# Nanobody variants against an SLH domain-containing protein

The target was an SLH domain-containing protein from Gammaproteobacteria.

Target sequence: MGGKCDVPQYYDIDFPRFDETAQQIAHATGCGIIGDTSLIGAIKPHPVKGYLTRREAVFMAIQGTSLKVTKQEPDTVTVE

Starting nanobody, numbered sequentially along the chain: QVQLQESGGGLVQPGGSLRLSCAASGSISRILFMGWYRQVPGKERELVATIDFNGYEEFADSARGRFTISRGNAKNTVYLQMNNLKPEDTAVYYCWSMVPGSEKGETWGQGTQVTVSS

All structures and binding effects described here were predicted by computation, and none was measured.

## CDR3 and CDR1 at the target helix

The first variant changed the binder's Lys104 to Ser and, relative to the starting design, was predicted to bind about the same. This CDR3 lysine only grazed target Phe59 and Val69, as did the serine, so its length and charge apparently contributed little. The starting design remained the incumbent.

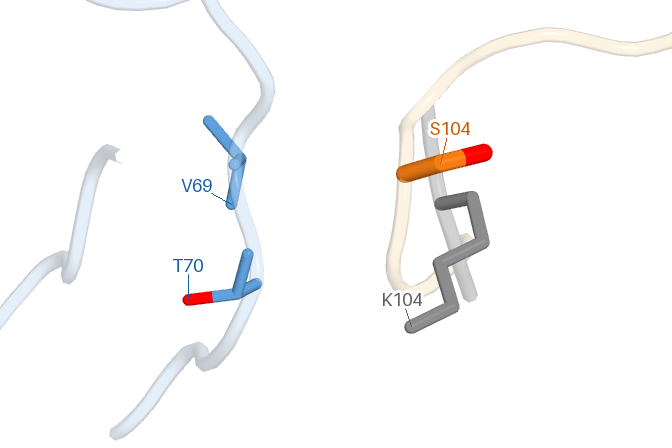
Lys104 to Ser near target Val69 and Thr70, with the old side chain in gray, the new one in orange and target residues in blue. The close-ups each come from a single predicted structure, whose polar contacts are dashed; the text goes by what most predictions agree on, which may be fewer bonds.

With binder Leu32 changed to Arg, the complex was predicted to be much less stable. This CDR1 leucine had packed against Glu56, Phe59 and Met60 on a target helix, whereas the variant could not be placed reliably. A long, charged side chain plausibly suited that largely nonpolar patch poorly, even with a glutamate nearby. Leu32 stayed.

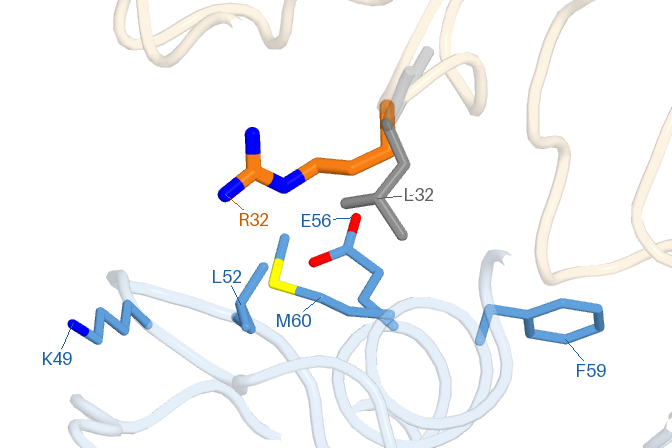
Leu32 to Arg, laid onto the earlier design's pose, with target Lys49, Leu52, Glu56, Phe59 and Met60.

When Gly105 to Ser was applied in CDR3, contact with the target was expected to strengthen. The glycine had hardly reached target Phe59, but the serine packed against it and hydrogen-bonded to target Gln72. A backbone hydrogen bond to Gln72 also shifted from binder Pro100 to Gly101, and binder Phe33 lost its packing on target His46. The small polar side chain seemed to fill unused space while finding a bonding partner. This variant became the incumbent.

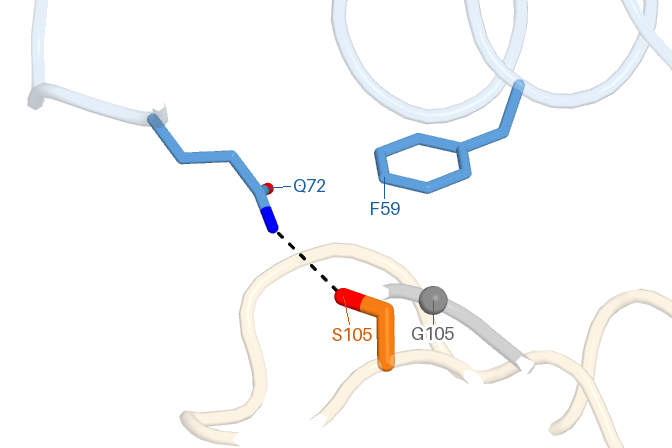
Gly105 to Ser with target Phe59 and Gln72.

Relative to that incumbent, the variant with Arg30 to Asn in CDR1 was predicted to bind far worse. The arginine had formed a salt bridge with target Glu56 and a hydrogen bond to the backbone of target Tyr51. No dependable binding geometry emerged with asparagine, which is neutral and likely too short to link those two sites. The substitution was dropped.

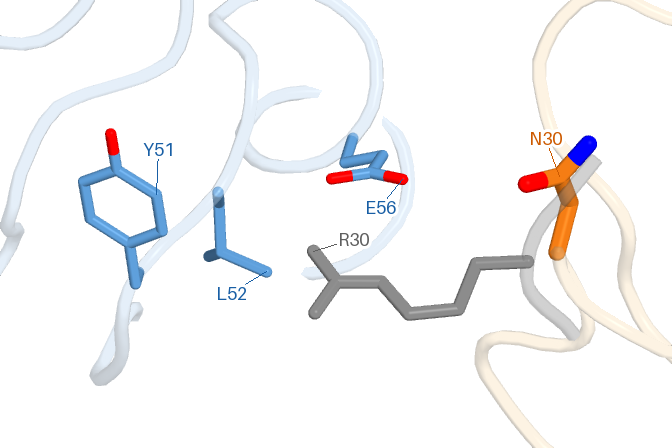
Arg30 to Asn with target Tyr51, Leu52 and Glu56.

Once the binder acquired Pro100 to Val in CDR3, the modelled complex was far less stable. Valine packed on the same target residues as proline: Arg55, Glu56 and Phe59. Elsewhere, binder Leu32 lost target Met60 and binder Gly101 lost its bond to target Gln72, while binder Phe33 regained target His46 and binder Asn54 bonded to the backbone of target Lys49. These mixed changes did not readily explain so large a loss. Proline restricts the backbone and may have been holding the loop in shape. It was retained.

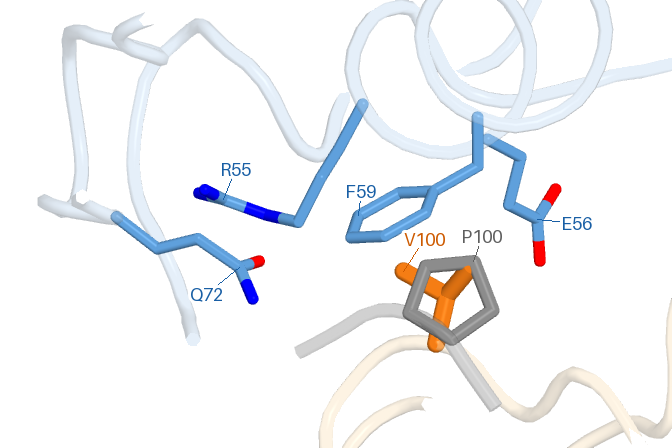
Pro100 to Val with target Arg55, Glu56, Phe59 and Gln72.

Changing binder Arg30 to Ser was predicted to weaken contact sharply. The variant's position on the target was uncertain. Like asparagine, serine lacked the charge to pair with target Glu56, and it offered even less reach toward the target's Tyr51 backbone. The incumbent was unchanged.

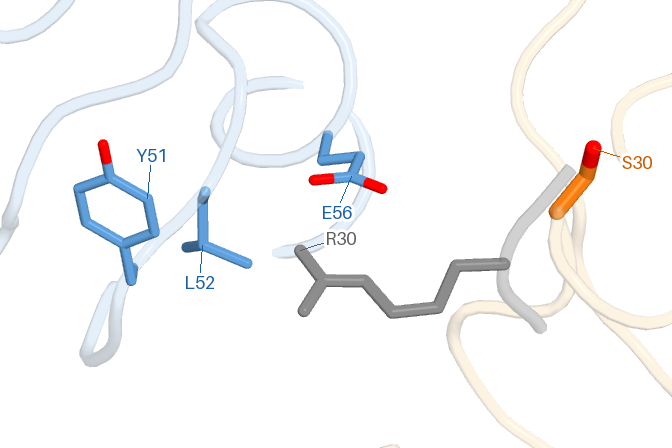
Arg30 to Ser, laid onto the earlier design's pose, with target Tyr51, Leu52 and Glu56.

## CDR2 and the neighbouring loops

A variant combining Phe53 to Val in CDR2 with Gly101 to Glu and Ser102 to Glu in CDR3 was predicted to bind better than the incumbent. Phe53 had packed on target Leu52 and Met60, while valine only brushed Leu52, and binder Asp52 now packed on Met60. The backbone bond to target Gln72 returned from binder position 101 to Pro100. Position 102 made marginal contact with Gln72 both before and after.

The new Glu101 lay close to target Asp6 and Glu56, where like charges would ordinarily repel. The contacts thus gave no clear reason for the gain, and no single substitution could be credited. All three were carried forward.

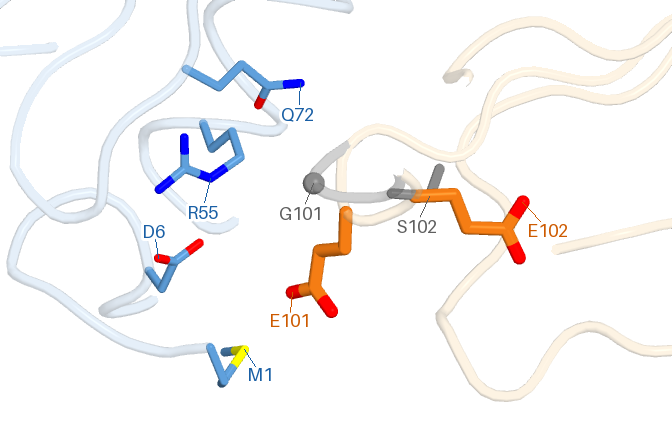
Gly101 to Glu and Ser102 to Glu with target Met1, Asp6, Arg55 and Gln72.

With Asp52 changed to Trp in CDR2, the complex was expected to be much less stable. The aspartate had rested against target Met60, and the tryptophan variant found no convincing placement. Although aromatic rings often pack well on methionine, this one may have been too bulky for the space. Asp52 was kept.

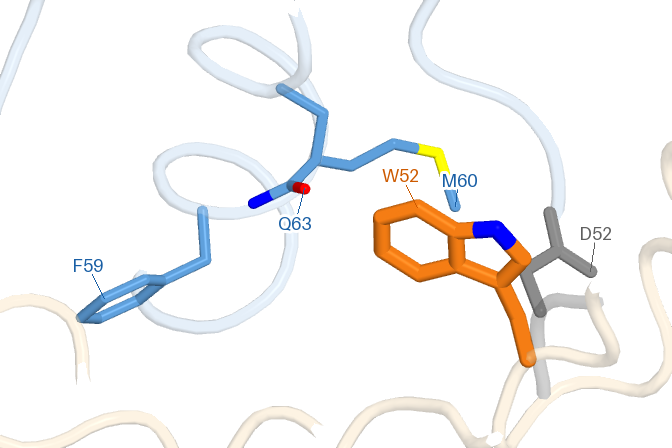
Asp52 to Trp with target Phe59, Met60 and Gln63.

When Leu32 to Arg, Asp52 to Thr and Tyr56 to Phe were applied to the binder together, predicted contact weakened greatly. In the incumbent, Leu32 packed on the target helix, Asp52 met target Met60, and Tyr56 in CDR2 only skimmed target Lys49. The variant's contacts could not be assigned with confidence. Arg32 alone had already caused a large predicted loss and may have sufficed here, leaving the other two substitutions unjudged. None was adopted.

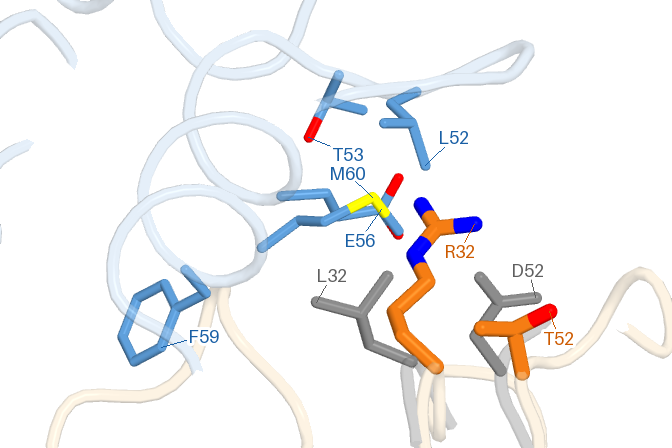
Leu32 to Arg and Asp52 to Thr, laid onto the earlier design's pose, with target Leu52, Thr53, Glu56, Phe59 and Met60.

Compared with the incumbent, a binder carrying Arg30 to Asn, Leu32 to Phe and Val53 to Tyr was expected to bind far worse. It had no well-defined binding mode. The substitutions removed the arginine that held target Tyr51 and Glu56, enlarged the side chain on the target helix, and replaced a slight contact with target Leu52 by a large ring. Losing Arg30 could have accounted for the result, so little could be concluded about either aromatic residue. The incumbent stood.

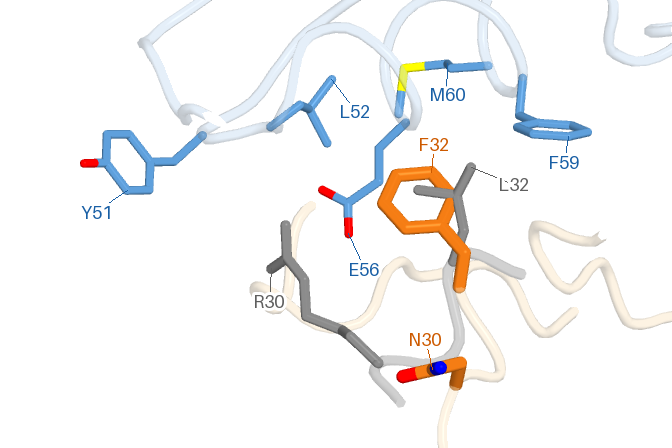
Leu32 to Phe and Arg30 to Asn with target Tyr51, Leu52, Glu56, Phe59 and Met60.

Arg30 to Ser, now made in the binder with the altered CDR2 and CDR3, gave a far less stable complex in the prediction. Again the nanobody could not be positioned reliably. The changes accepted since the earlier attempt had apparently not reduced its dependence on the arginine's bonds to target Tyr51 and Glu56, and Arg30 stayed.

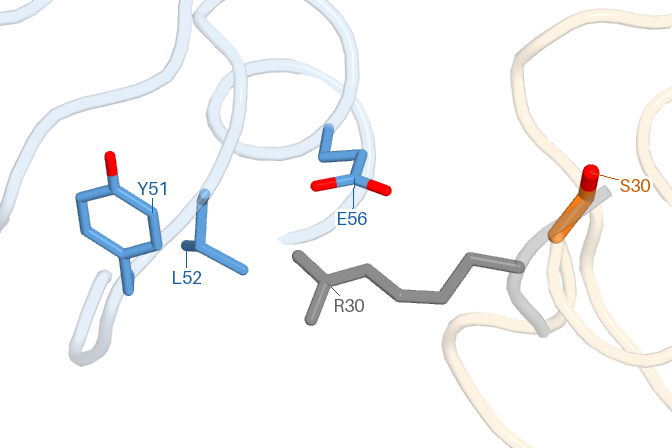
Arg30 to Ser, laid onto the earlier design's pose, with target Tyr51, Leu52 and Glu56.

On applying Asn54 to Thr in CDR2, contact with the target was expected to strengthen. In the incumbent, the asparagine hydrogen-bonded to the backbone of Lys49 in a target loop. Threonine only lightly touched Lys49 and Gly50, and binder Leu32 also lost its packing on target Met60. These contacts did not explain the improvement, although an exposed hydrogen bond can be worth little when water competes for it. The variant became the incumbent.

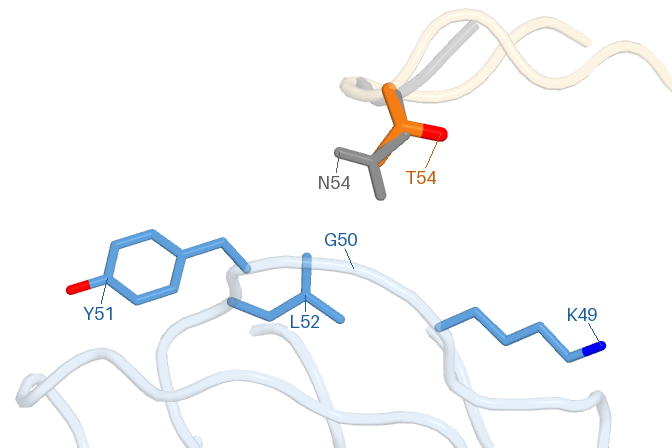
Asn54 to Thr with target Lys49, Gly50, Tyr51 and Leu52.

## CDR3 from Trp96 to Glu101

Relative to this incumbent, a binder with Pro100 to Val was predicted to bind far worse. Here the proline both packed on target Arg55, Glu56 and Phe59 and made a backbone hydrogen bond to target Gln72. Unlike the earlier valine variant, this one had no trustworthy placement, again consistent with a need for proline's constrained geometry. It was discarded.

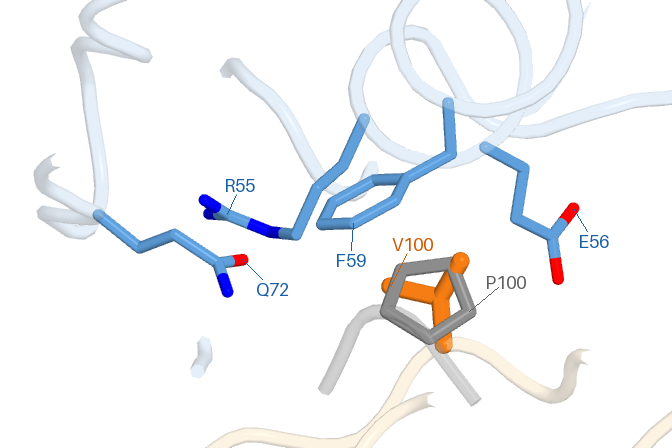
Pro100 to Val with target Arg55, Glu56, Phe59 and Gln72.

After the binder acquired Trp96 to Arg, the computed complex was much less stable. The tryptophan had packed on target Gln63. The nanobody now sat differently, with Arg96 bonding to the target's Tyr51 backbone and pairing with target Glu56, the partners Arg30 had in the incumbent. That site appeared to attract arginine, but the new bonds evidently did not make up for leaving the original arrangement. Trp96 was retained.

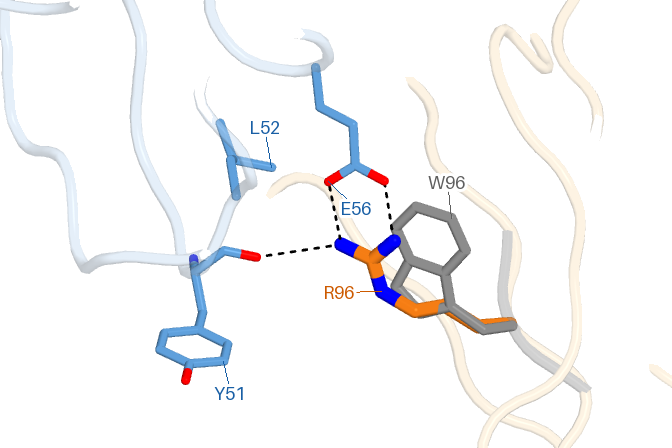
Trp96 to Arg, with the old binder laid onto the new pose, beside target Tyr51, Leu52 and Glu56.

When binder Pro100 was changed to Tyr, contact was predicted to weaken severely. Nothing reliable replaced the proline's packing on the target helix or its backbone bond to target Gln72. Tyrosine offered more surface, but it removed the backbone constraint and may also have crowded the helix. The substitution was set aside.

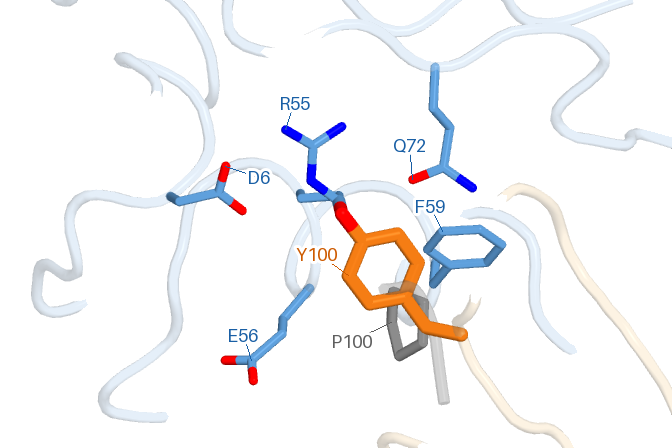
Pro100 to Tyr with target Asp6, Arg55, Glu56, Phe59 and Gln72.

Against the incumbent, a binder with Glu101 to Ile was expected to bind far worse. The substitution removed a negative charge from beside target Asp6 and Glu56, and the isoleucine packed on target Met1. Both changes looked favorable, so the contacts did not account for the loss. Since glycine and glutamate had each been accommodated here, a branched hydrophobic residue may have suited the loop poorly. Glu101 stayed.

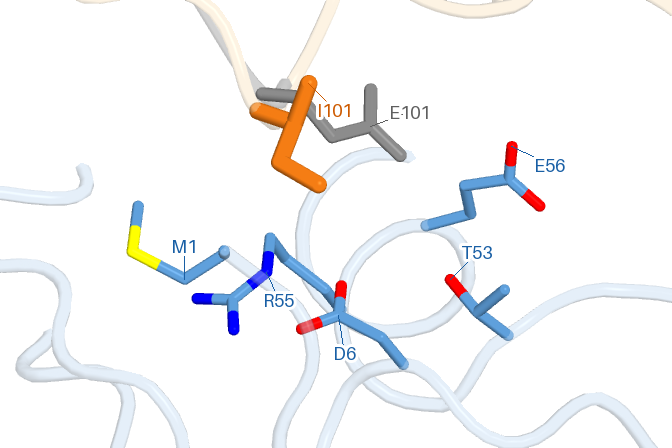
Glu101 to Ile with target Met1, Asp6, Thr53, Arg55 and Glu56.

With binder Pro100 changed to Ala, the complex was expected to be far less stable. The proline's contacts with target Arg55, Glu56, Phe59 and Gln72 gave way to an uncertain arrangement. Alanine was unlikely to crowd anything, so excess bulk could not explain every loss at this position. The feature missing from alanine, valine and tyrosine alike was proline's backbone-linked ring. The incumbent was kept.

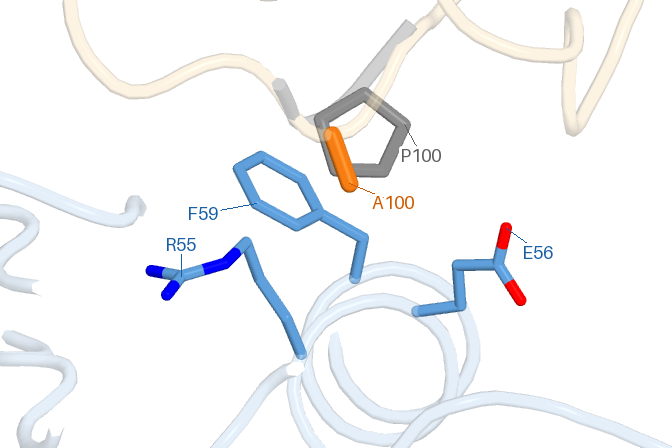
Pro100 to Ala with target Arg55, Glu56 and Phe59.

## The assembled interface

The best design overall carried Phe53 to Val, Asn54 to Thr, Gly101 to Glu, Ser102 to Glu and Gly105 to Ser. It was predicted to bind far better than the starting nanobody, with a confidently modelled interface.

Final sequence: QVQLQESGGGLVQPGGSLRLSCAASGSISRILFMGWYRQVPGKERELVATIDVTGYEEFADSARGRFTISRGNAKNTVYLQMNNLKPEDTAVYYCWSMVPEEEKSETWGQGTQVTVSS

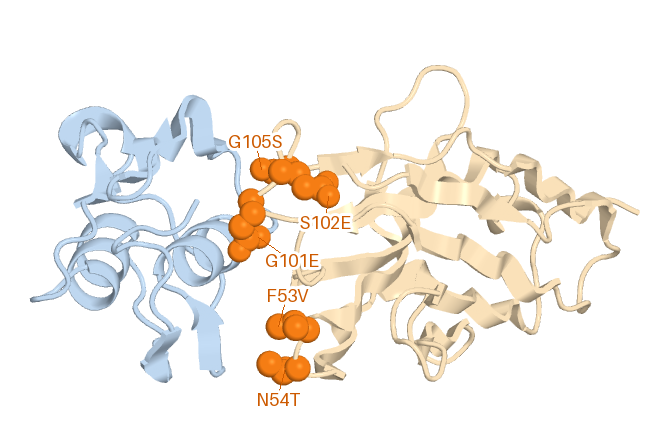
The whole final complex, with the target in pale blue, the binder in pale orange and side chains that differ from the start as orange spheres.

The predictions favored a binder centered on the target helix bearing Arg55, Glu56, Phe59 and Met60. Binder position 30 called for a long, positive side chain, with arginine linking target Glu56 to the Tyr51 backbone. Leucine at 32 and proline at 100 supplied compact nonpolar packing on the helix, and tryptophan at 96 rested on target Gln63. A small hydrogen-bonding serine at 105 reached both Phe59 and Gln72 of the target.

Binder Asp52 lay against target Met60, and threonine was preferred over asparagine at binder position 54. Other binder contacts persisted without being tested: Phe33 on target Met60 and Gln63, Glu58 on target His46, and Met98 on target Phe59.

The predictions argued against short neutral residues at binder position 30, arginine at 32 or 96, tryptophan at 52, isoleucine at 101, and every replacement tried for Pro100. They favored preserving the Arg30 anchor and the Pro100 ring while adding a small side chain where the target left room.